Swapping side chains in a minibinder against an Xcc1710-like protein

The target is an Xcc1710-like domain-containing protein from Gammaproteobacteria, possibly just one domain of it. The site spans a strand, the neighboring helices and their loops, and mixes hydrophobic and polar side chains.

Target sequence: MKLHAEKGSGNYIQSATRDAVLISGTSYTLPVIVSVDRIITGWAPRPIADLKLDDFQMALDLAPEVILLGTGTLHRFASNRLVTTIMSRGVGFEVMANDAACRTYNVLAAEDRRVVAALLLGP

Starting binder, 84 residues: SRAVRELARRLREAGSAAAVRRVLEEYIDELLPPAAAAEARAFLRKWARTGDIGDLQKAMSIFARYYGSPYIVRREVNLRIQRQ

This is the structural model for those sequences.
């Protein structure tokens, strides 16, 4: 018997582990950018301390109200320069561990907000 | 949970950098464990000195560590602070 396809039409984040993110039934083992209608794999950034605006260009091209940077299993800080540069584009920028990012993304997406989650993997 | 919603509401209504800081400081000890509260307070003091929105974002991200973001940090709040 064939099971039903993915629920709904929009991407939702079911879980994140150190090594993978489960999005709408599919597991992704590389850093991923997620919106309700797009998934971009292999945004292959440098360590969080060295992330630059250009690393977020694909997320910015989705015209978000807010970008959620998921830092992996542990909360880490982004540089002040990155934060101020992204926010100068009129875009919210929030940084949190992946479990919080998943929950925040799902809430905002369910409220029809233009949210993009940019998720790193690892500790 | 009610305290987090009240914090988010007061942050949305705050009209100045001083008001944002005052609101965060009112909730810091109620919502954060002592070590995290000390860390967040240090960033708020740095923000008061520097005016760098990244320092405010760091303080707010410590709250997000425990409560997530949709209640505490909003694009609208950040844009209002940048204009101050």
């Amino acid at each position: 018997m064939k099971l039903h396809a993915e629920k709904g039409s929009g991407n939702y984040i079911q879980s994140a582990t150190r090594d993978a993110v489960l999005i709408s039934g599919t597991s992704y083992t590389l850093p991923v950018i997620v919106s309700v209608d797009r998934i971009i794999t292999g945004w292959a950034p440098r360590p969080i301390a060295d992330l630059k605006l250009d690393d977020f260009q694909m997320a910015l091209d989705l015209a978000p109200e807010v970008i959620l940077l998921g830092t992996g299993t542990l909360h880490r800080f982004a540089s002040n320069r990155l934060v101020t540069t992204i926010m100068s584009r009129g875009v919210g920028f929030e940084v949190m561990a992946n479990d919080a990012a998943c929950r925040t993304y799902n809430v905002l997406a369910a409220e029809d907000r233009r949210v993009v989650a940019a998720l790193l993997l690892g500790p | 949970s009610r305290a987090v919603r009240e914090l988010a509401r007061r942050l949305r209504e705050a009209g100045s950098a001083a008001a944002v800081r005052r609101v965060l400081e009112e909730y810091i000890d109620e919502l954060l464990p002592p070590a995290a509260a000390a860390e967040a307070r240090a960033f708020l003091r740095k923000w008061a000195r520097t005016g760098d929105i990244g320092d405010l974002q760091k303080a707010m991200s410590i709250f997000a560590r425990y409560y997530g973001s949709p209640y505490i940090v909003r694009r609208e709040v950040n844009l209002r602070i940048q204009r101050q």

Every structure here was computed, and every verdict on binding is a prediction, not a measurement. Each trial was built on the best design so far and compared with it. Swaps always refer to the binder.

1. R65Y replaced a helix 4 arginine that lay against target H75 and hydrogen-bonded to it. With R65Y in place, predicted binding fell. Tyrosine kept the packing but lost the hydrogen bond, which probably explains the drop.

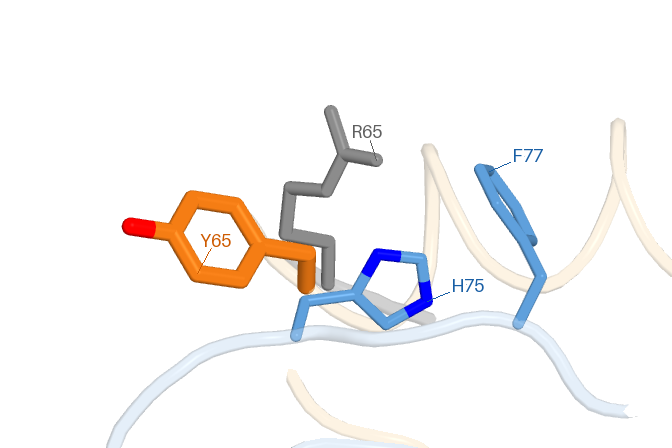
R65Y near target H75 and F77, with the old side chain gray, the new one orange and target residues blue. Only one of the repeated predictions is pictured each time, with dashes for its possible hydrogen bonds; the description keeps to bonds found in a majority of the models.

2. E39R+G54D changed a glutamate that grazed target F77 and a glycine that skimmed target N80, V83 and T84. In a word, the prediction was worse, and by a lot. The binder had no reliable placement. Aspartate may not fit where glycine sat, but the charge reversal could also be responsible.

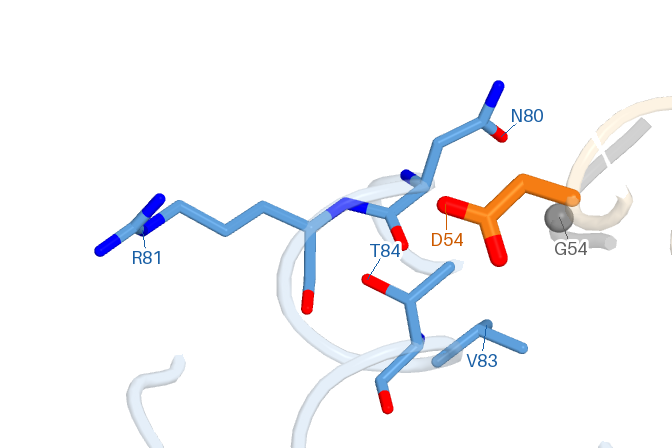
G54D overlaid on the earlier pose, near target N80, R81, V83 and T84.

3. D55M+L79H altered an aspartate hydrogen-bonded to target N80 and a leucine just reaching target G90. When these were introduced, the modelled complex was much weaker. No trustworthy pose emerged. Methionine cannot reproduce the aspartate's bond, though neither swap was tested alone.

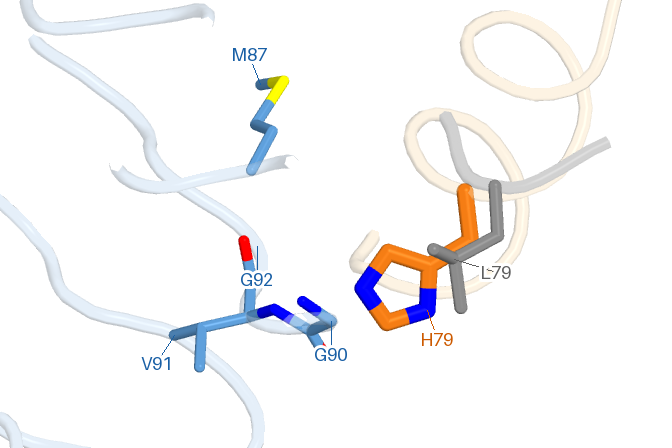
L79H overlaid on the earlier pose, near target M87, G90, V91 and G92.

4. A64L+L79D changed residues in light contact with target A100 and G90, respectively. With the pair in place, predicted binding fell steeply, and the docking became uncertain. Extra bulk at 64 or a charge beside a nonpolar patch could each have done it.

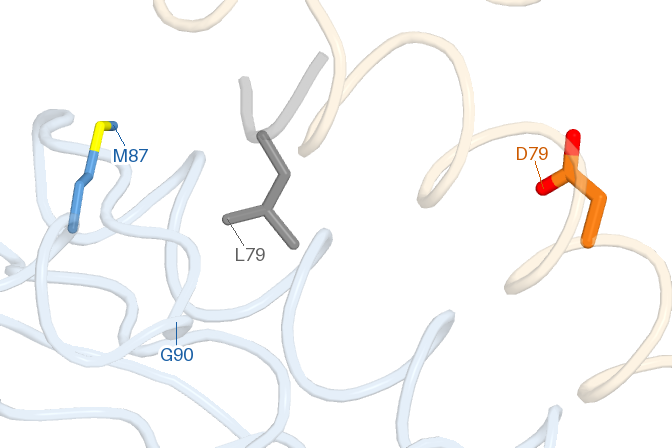
L79D overlaid on the earlier pose, near target M87 and G90.

5. K58R+S61Y replaced a lysine that rested on target F77 and bonded to target N80, and a serine bonded to target H75. My summary of the prediction would be far worse. The binder found no convincing position, perhaps because larger side chains disrupted these close polar contacts.

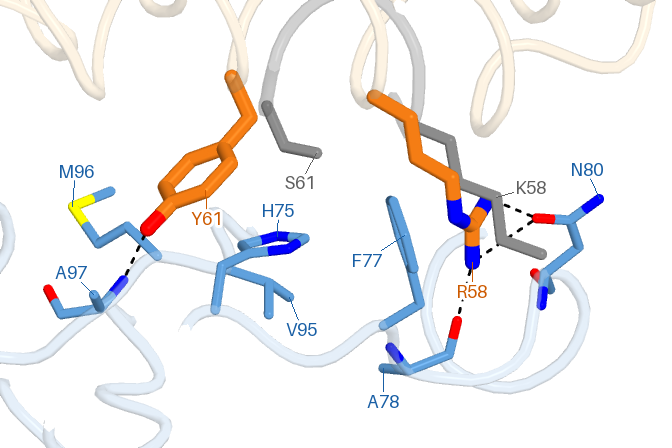
K58R+S61Y with target H75, F77, A78, N80, V95, M96 and A97.

6. A64E changed only the alanine that brushed target A100. Once it was introduced, the computed complex was much weaker, with no dependable pose. Together with trial 4, this suggested little room at binder position 64.

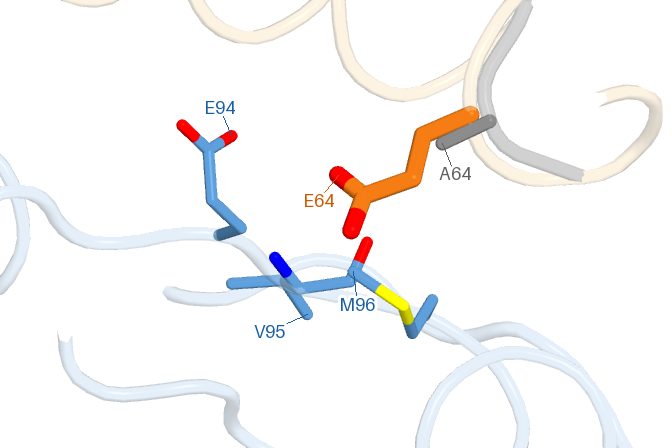
A64E overlaid on the earlier pose, near target E94, V95 and M96.

7. I53L altered a helix 4 isoleucine nestled against target T84 and M87. With I53L in place, predicted binding stayed about level, and the swap was not kept. Leucine only grazed T84, and binder P70 came off target T104. A similarly sized hydrophobe was apparently tolerable despite the looser contact.

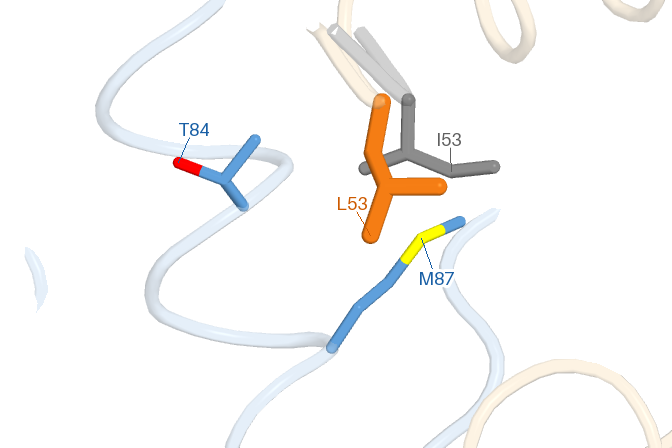
I53L with target T84 and M87.

8. I62L+R74F changed an isoleucine lying on target F77 and an arginine close to the like charge of target R113. I'd call the prediction neutral, so the starting design stayed. Leucine still met F77, while phenylalanine and the backbone of binder R75 engaged target E94. Binder P70 and V73 lost their packing, so gains and losses may have cancelled.

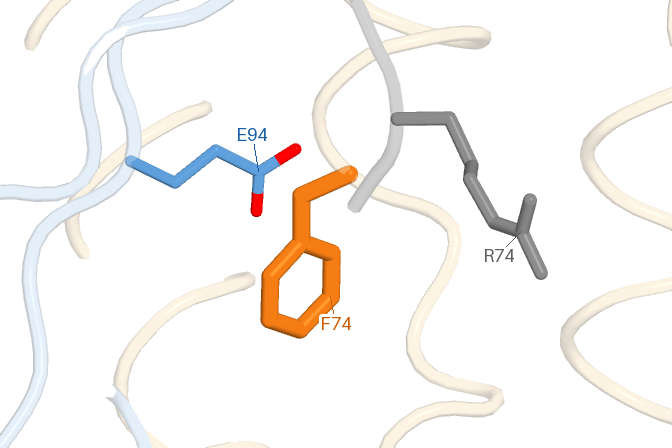
R74F near target E94, with the old binder overlaid on the new pose.

9. A64G+G68D replaced an alanine skimming target A100 and a helix 5 glycine skimming target A100 and T104. When both were introduced, the modelled complex was tighter, making this the best design so far. G64 still barely reached A100, while D68 lay against target R103 and formed a salt bridge. Charge pairing and reduced bulk could both have helped.

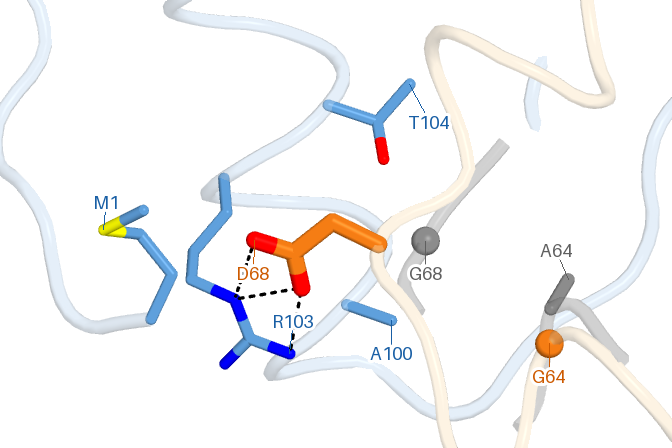
A64G+G68D with target M1, A100, R103 and T104.

10. R75I replaced a helix 5 arginine that by now had no stable partner on the target. With R75I in place, predicted binding rose, and the swap was kept. Isoleucine settled against target E94. A compact hydrophobe probably covered this strand better than a long, flexible, charged chain.

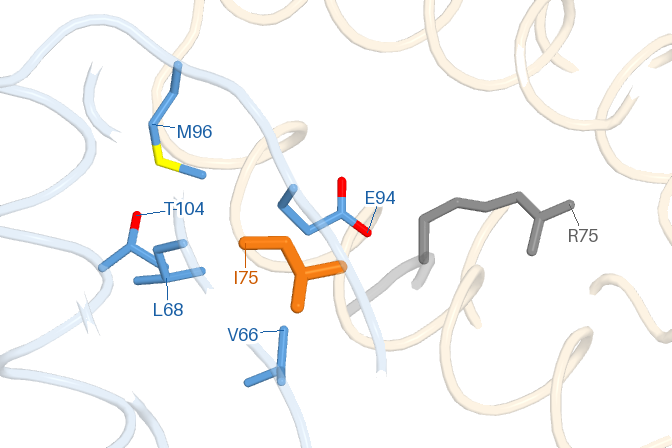
R75I near target V66, L68, E94, M96 and T104, with the old binder overlaid on the new pose.

11. R74N+N78L changed two partners of target E94, a salt-bridging arginine and a hydrogen-bonding asparagine. In a word, the prediction was better, and both carried forward. N74 only brushed E94, but L78 leaned on target M87. Binder D68, Y71 and L79 also gained packing against target R103, E94 and G92, respectively. The broader fit seems to have outweighed the lost polar bonds.

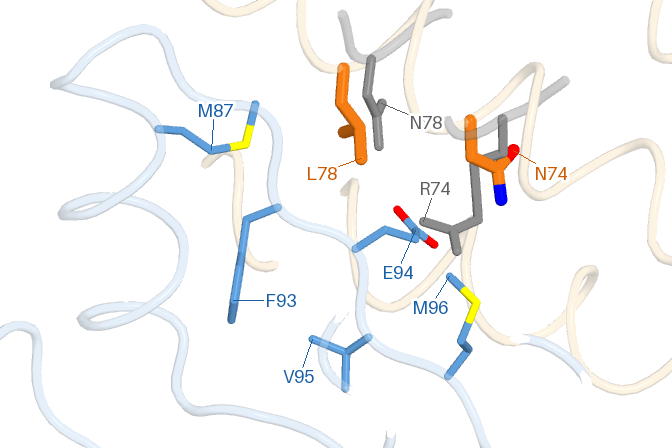
R74N+N78L with target M87, F93, E94, V95 and M96.

12. E39I+K58T replaced the glutamate grazing target F77 and the lysine touching target F77 and N80. When they were introduced, the computed complex was far weaker. The binder docked differently, with I39 against target E94, T104 and L108, and T58 bonded to target R103. Losing the lysine anchor or adding a competing hydrophobic spot might explain the move.

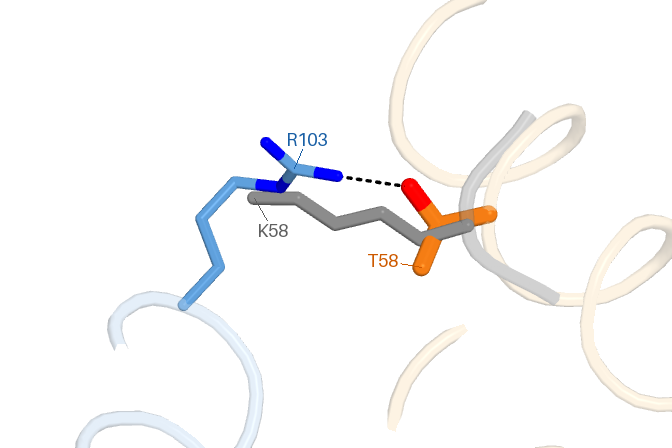
K58T near target R103, with the old binder overlaid on the new pose.

13. G54H+D55S changed the glycine beside target N80, V83 and T84 and the aspartate bonded to N80. With these in place, predicted binding dropped sharply, and no credible pose remained. Crowding at 54 and a lost bond at 55 were both plausible, echoing trials 2 and 3.

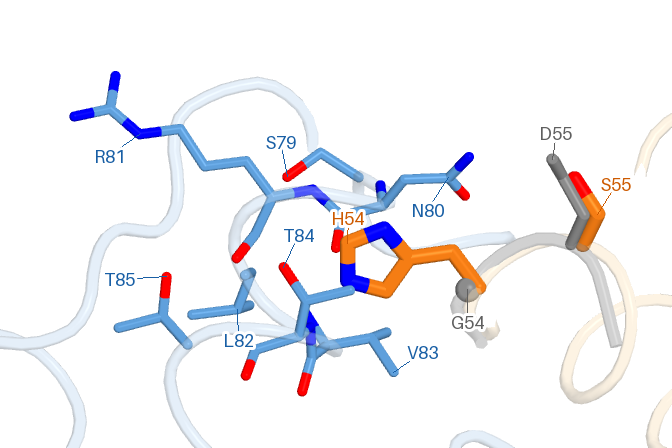
G54H+D55S overlaid on the earlier pose, near target S79, N80, R81, L82, V83, T84 and T85.

14. G64A restored the original alanine where glycine now made no lasting target contact. I'd sum up the prediction as much worse. Alanine made none either, but the pose shifted, and binder I53, I62 and Y71 left target T84, F77 and E94, respectively. Glycine evidently mattered in this background, perhaps by permitting a close approach or a particular backbone shape.

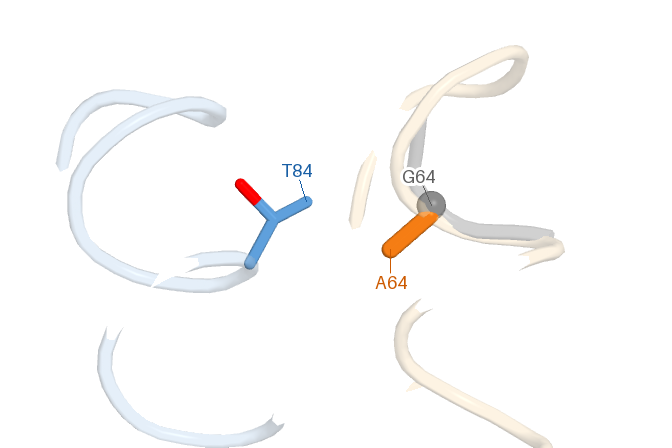
G64A and target T84, with the old binder overlaid on the new pose.

15. F43L+Q57E altered a helix 3 phenylalanine resting on target F77 and a glutamine resting on target V83. When they were introduced, the modelled complex was much weaker and could not be placed reliably. The pair removed an aromatic contact and probably put a negative charge near target E94, and either could have been costly.

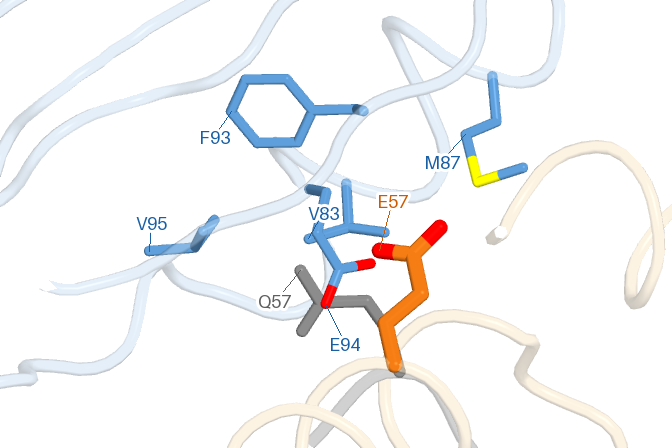
Q57E overlaid on the earlier pose, near target V83, M87, F93, E94 and V95.

16. I53W replaced the isoleucine sitting against target T84. With I53W in place, predicted binding fell a long way. Tryptophan hardly touched T84, while binder Y71 lost target A100 and binder L78 lost target M87. Since leucine had been tolerated, the ring was probably too bulky.

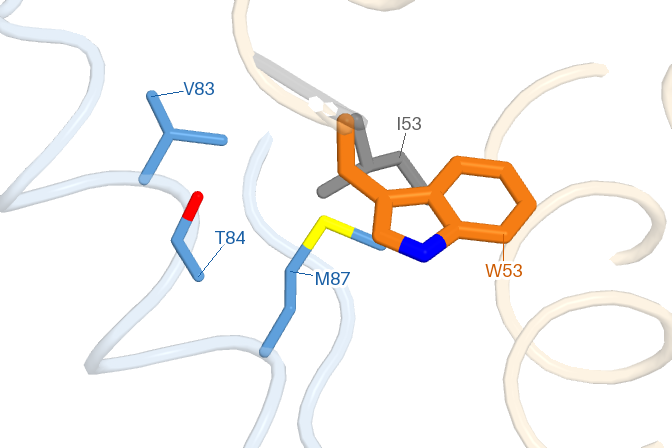
I53W with target V83, T84 and M87.

17. D52R reversed the charge of a loop aspartate lying against target N80. The short version of the prediction was far worse. Arginine found no stable partner, the pose slid, and binder I62 and Y71 lost target F77 and E94. A short acidic side chain likely suited the start of that target helix better.

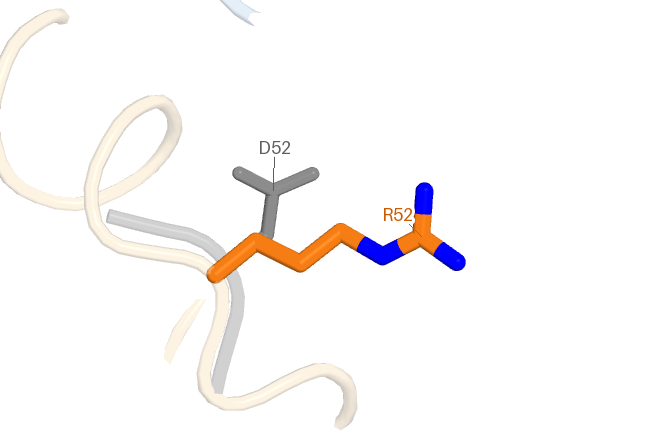
D52R, with the old binder overlaid on the new pose and no target residue close enough to draw.

18. P70L replaced a helix 5 proline that no longer held any consistent target contact. When it was introduced, the computed complex was much tighter, and the swap was kept. Leucine made no steady contact either. Elsewhere, binder E39 settled on target F77, binder S61 bonded to the backbone of target V95, and binder D68 met target A100. The effect looked indirect, possibly because removing proline let the helix seat better.

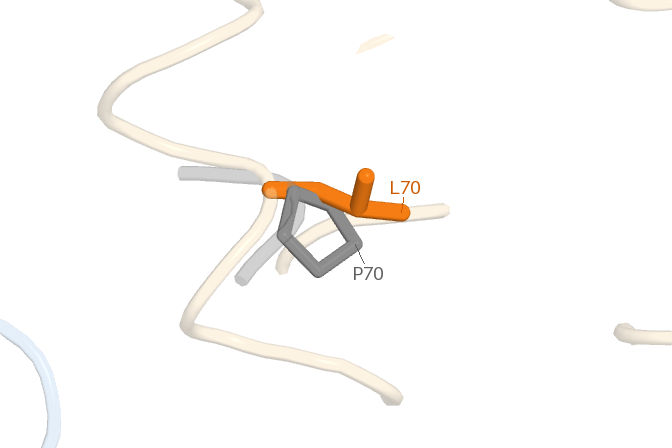
P70L, with no target residue close enough to draw.

The overall best design carried A64G+G68D+P70L+R74N+R75I+N78L. Its modelled interface was confident, and its predicted binding was far better than the start's.

Final binder: SRAVRELARRLREAGSAAAVRRVLEEYIDELLPPAAAAEARAFLRKWARTGDIGDLQKAMSIFGRYYDSLYIVNIEVLLRIQRQ

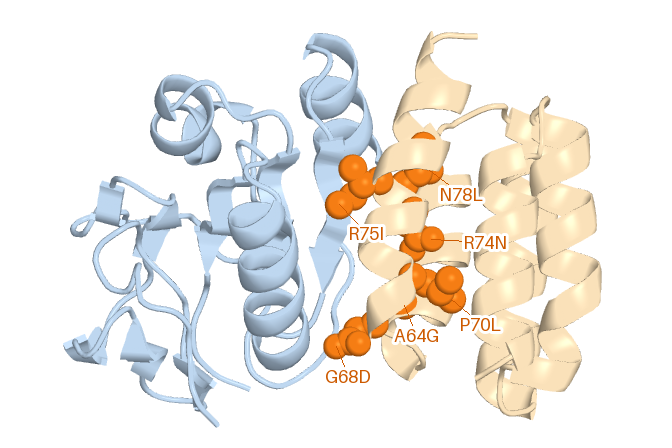
The whole final complex, with the target pale blue, the binder pale orange and side chains that differ from the start as orange spheres.

So what does this target want? Around target H75, F77 and N80, the predictions favored keeping the original binder residues: D52, D55, K58, S61 and R65 for hydrogen bonds, and F43 and I62 for covering F77. They also favored a medium-sized hydrophobe at binder 53, by target T84 and M87. Several of these positions were only changed in pairs, so their individual importance is uncertain.

On helix 5, the predictions favored an acid at 68 facing target R103, leucine over proline at 70, and aliphatic side chains at 75 and 78 against target V66, E94 and M87. Binder Y71, I72 and L79 extended that packing in the final model, while Q57, S61 and N74 gave target E94 neutral hydrogen-bond partners.

The predictions argued against anything larger than glycine at binder 64, tryptophan at 53, arginine at 52 and tyrosine at 65. On the weaker evidence of paired swaps, they also disfavored enlarging G54 or making L79 polar.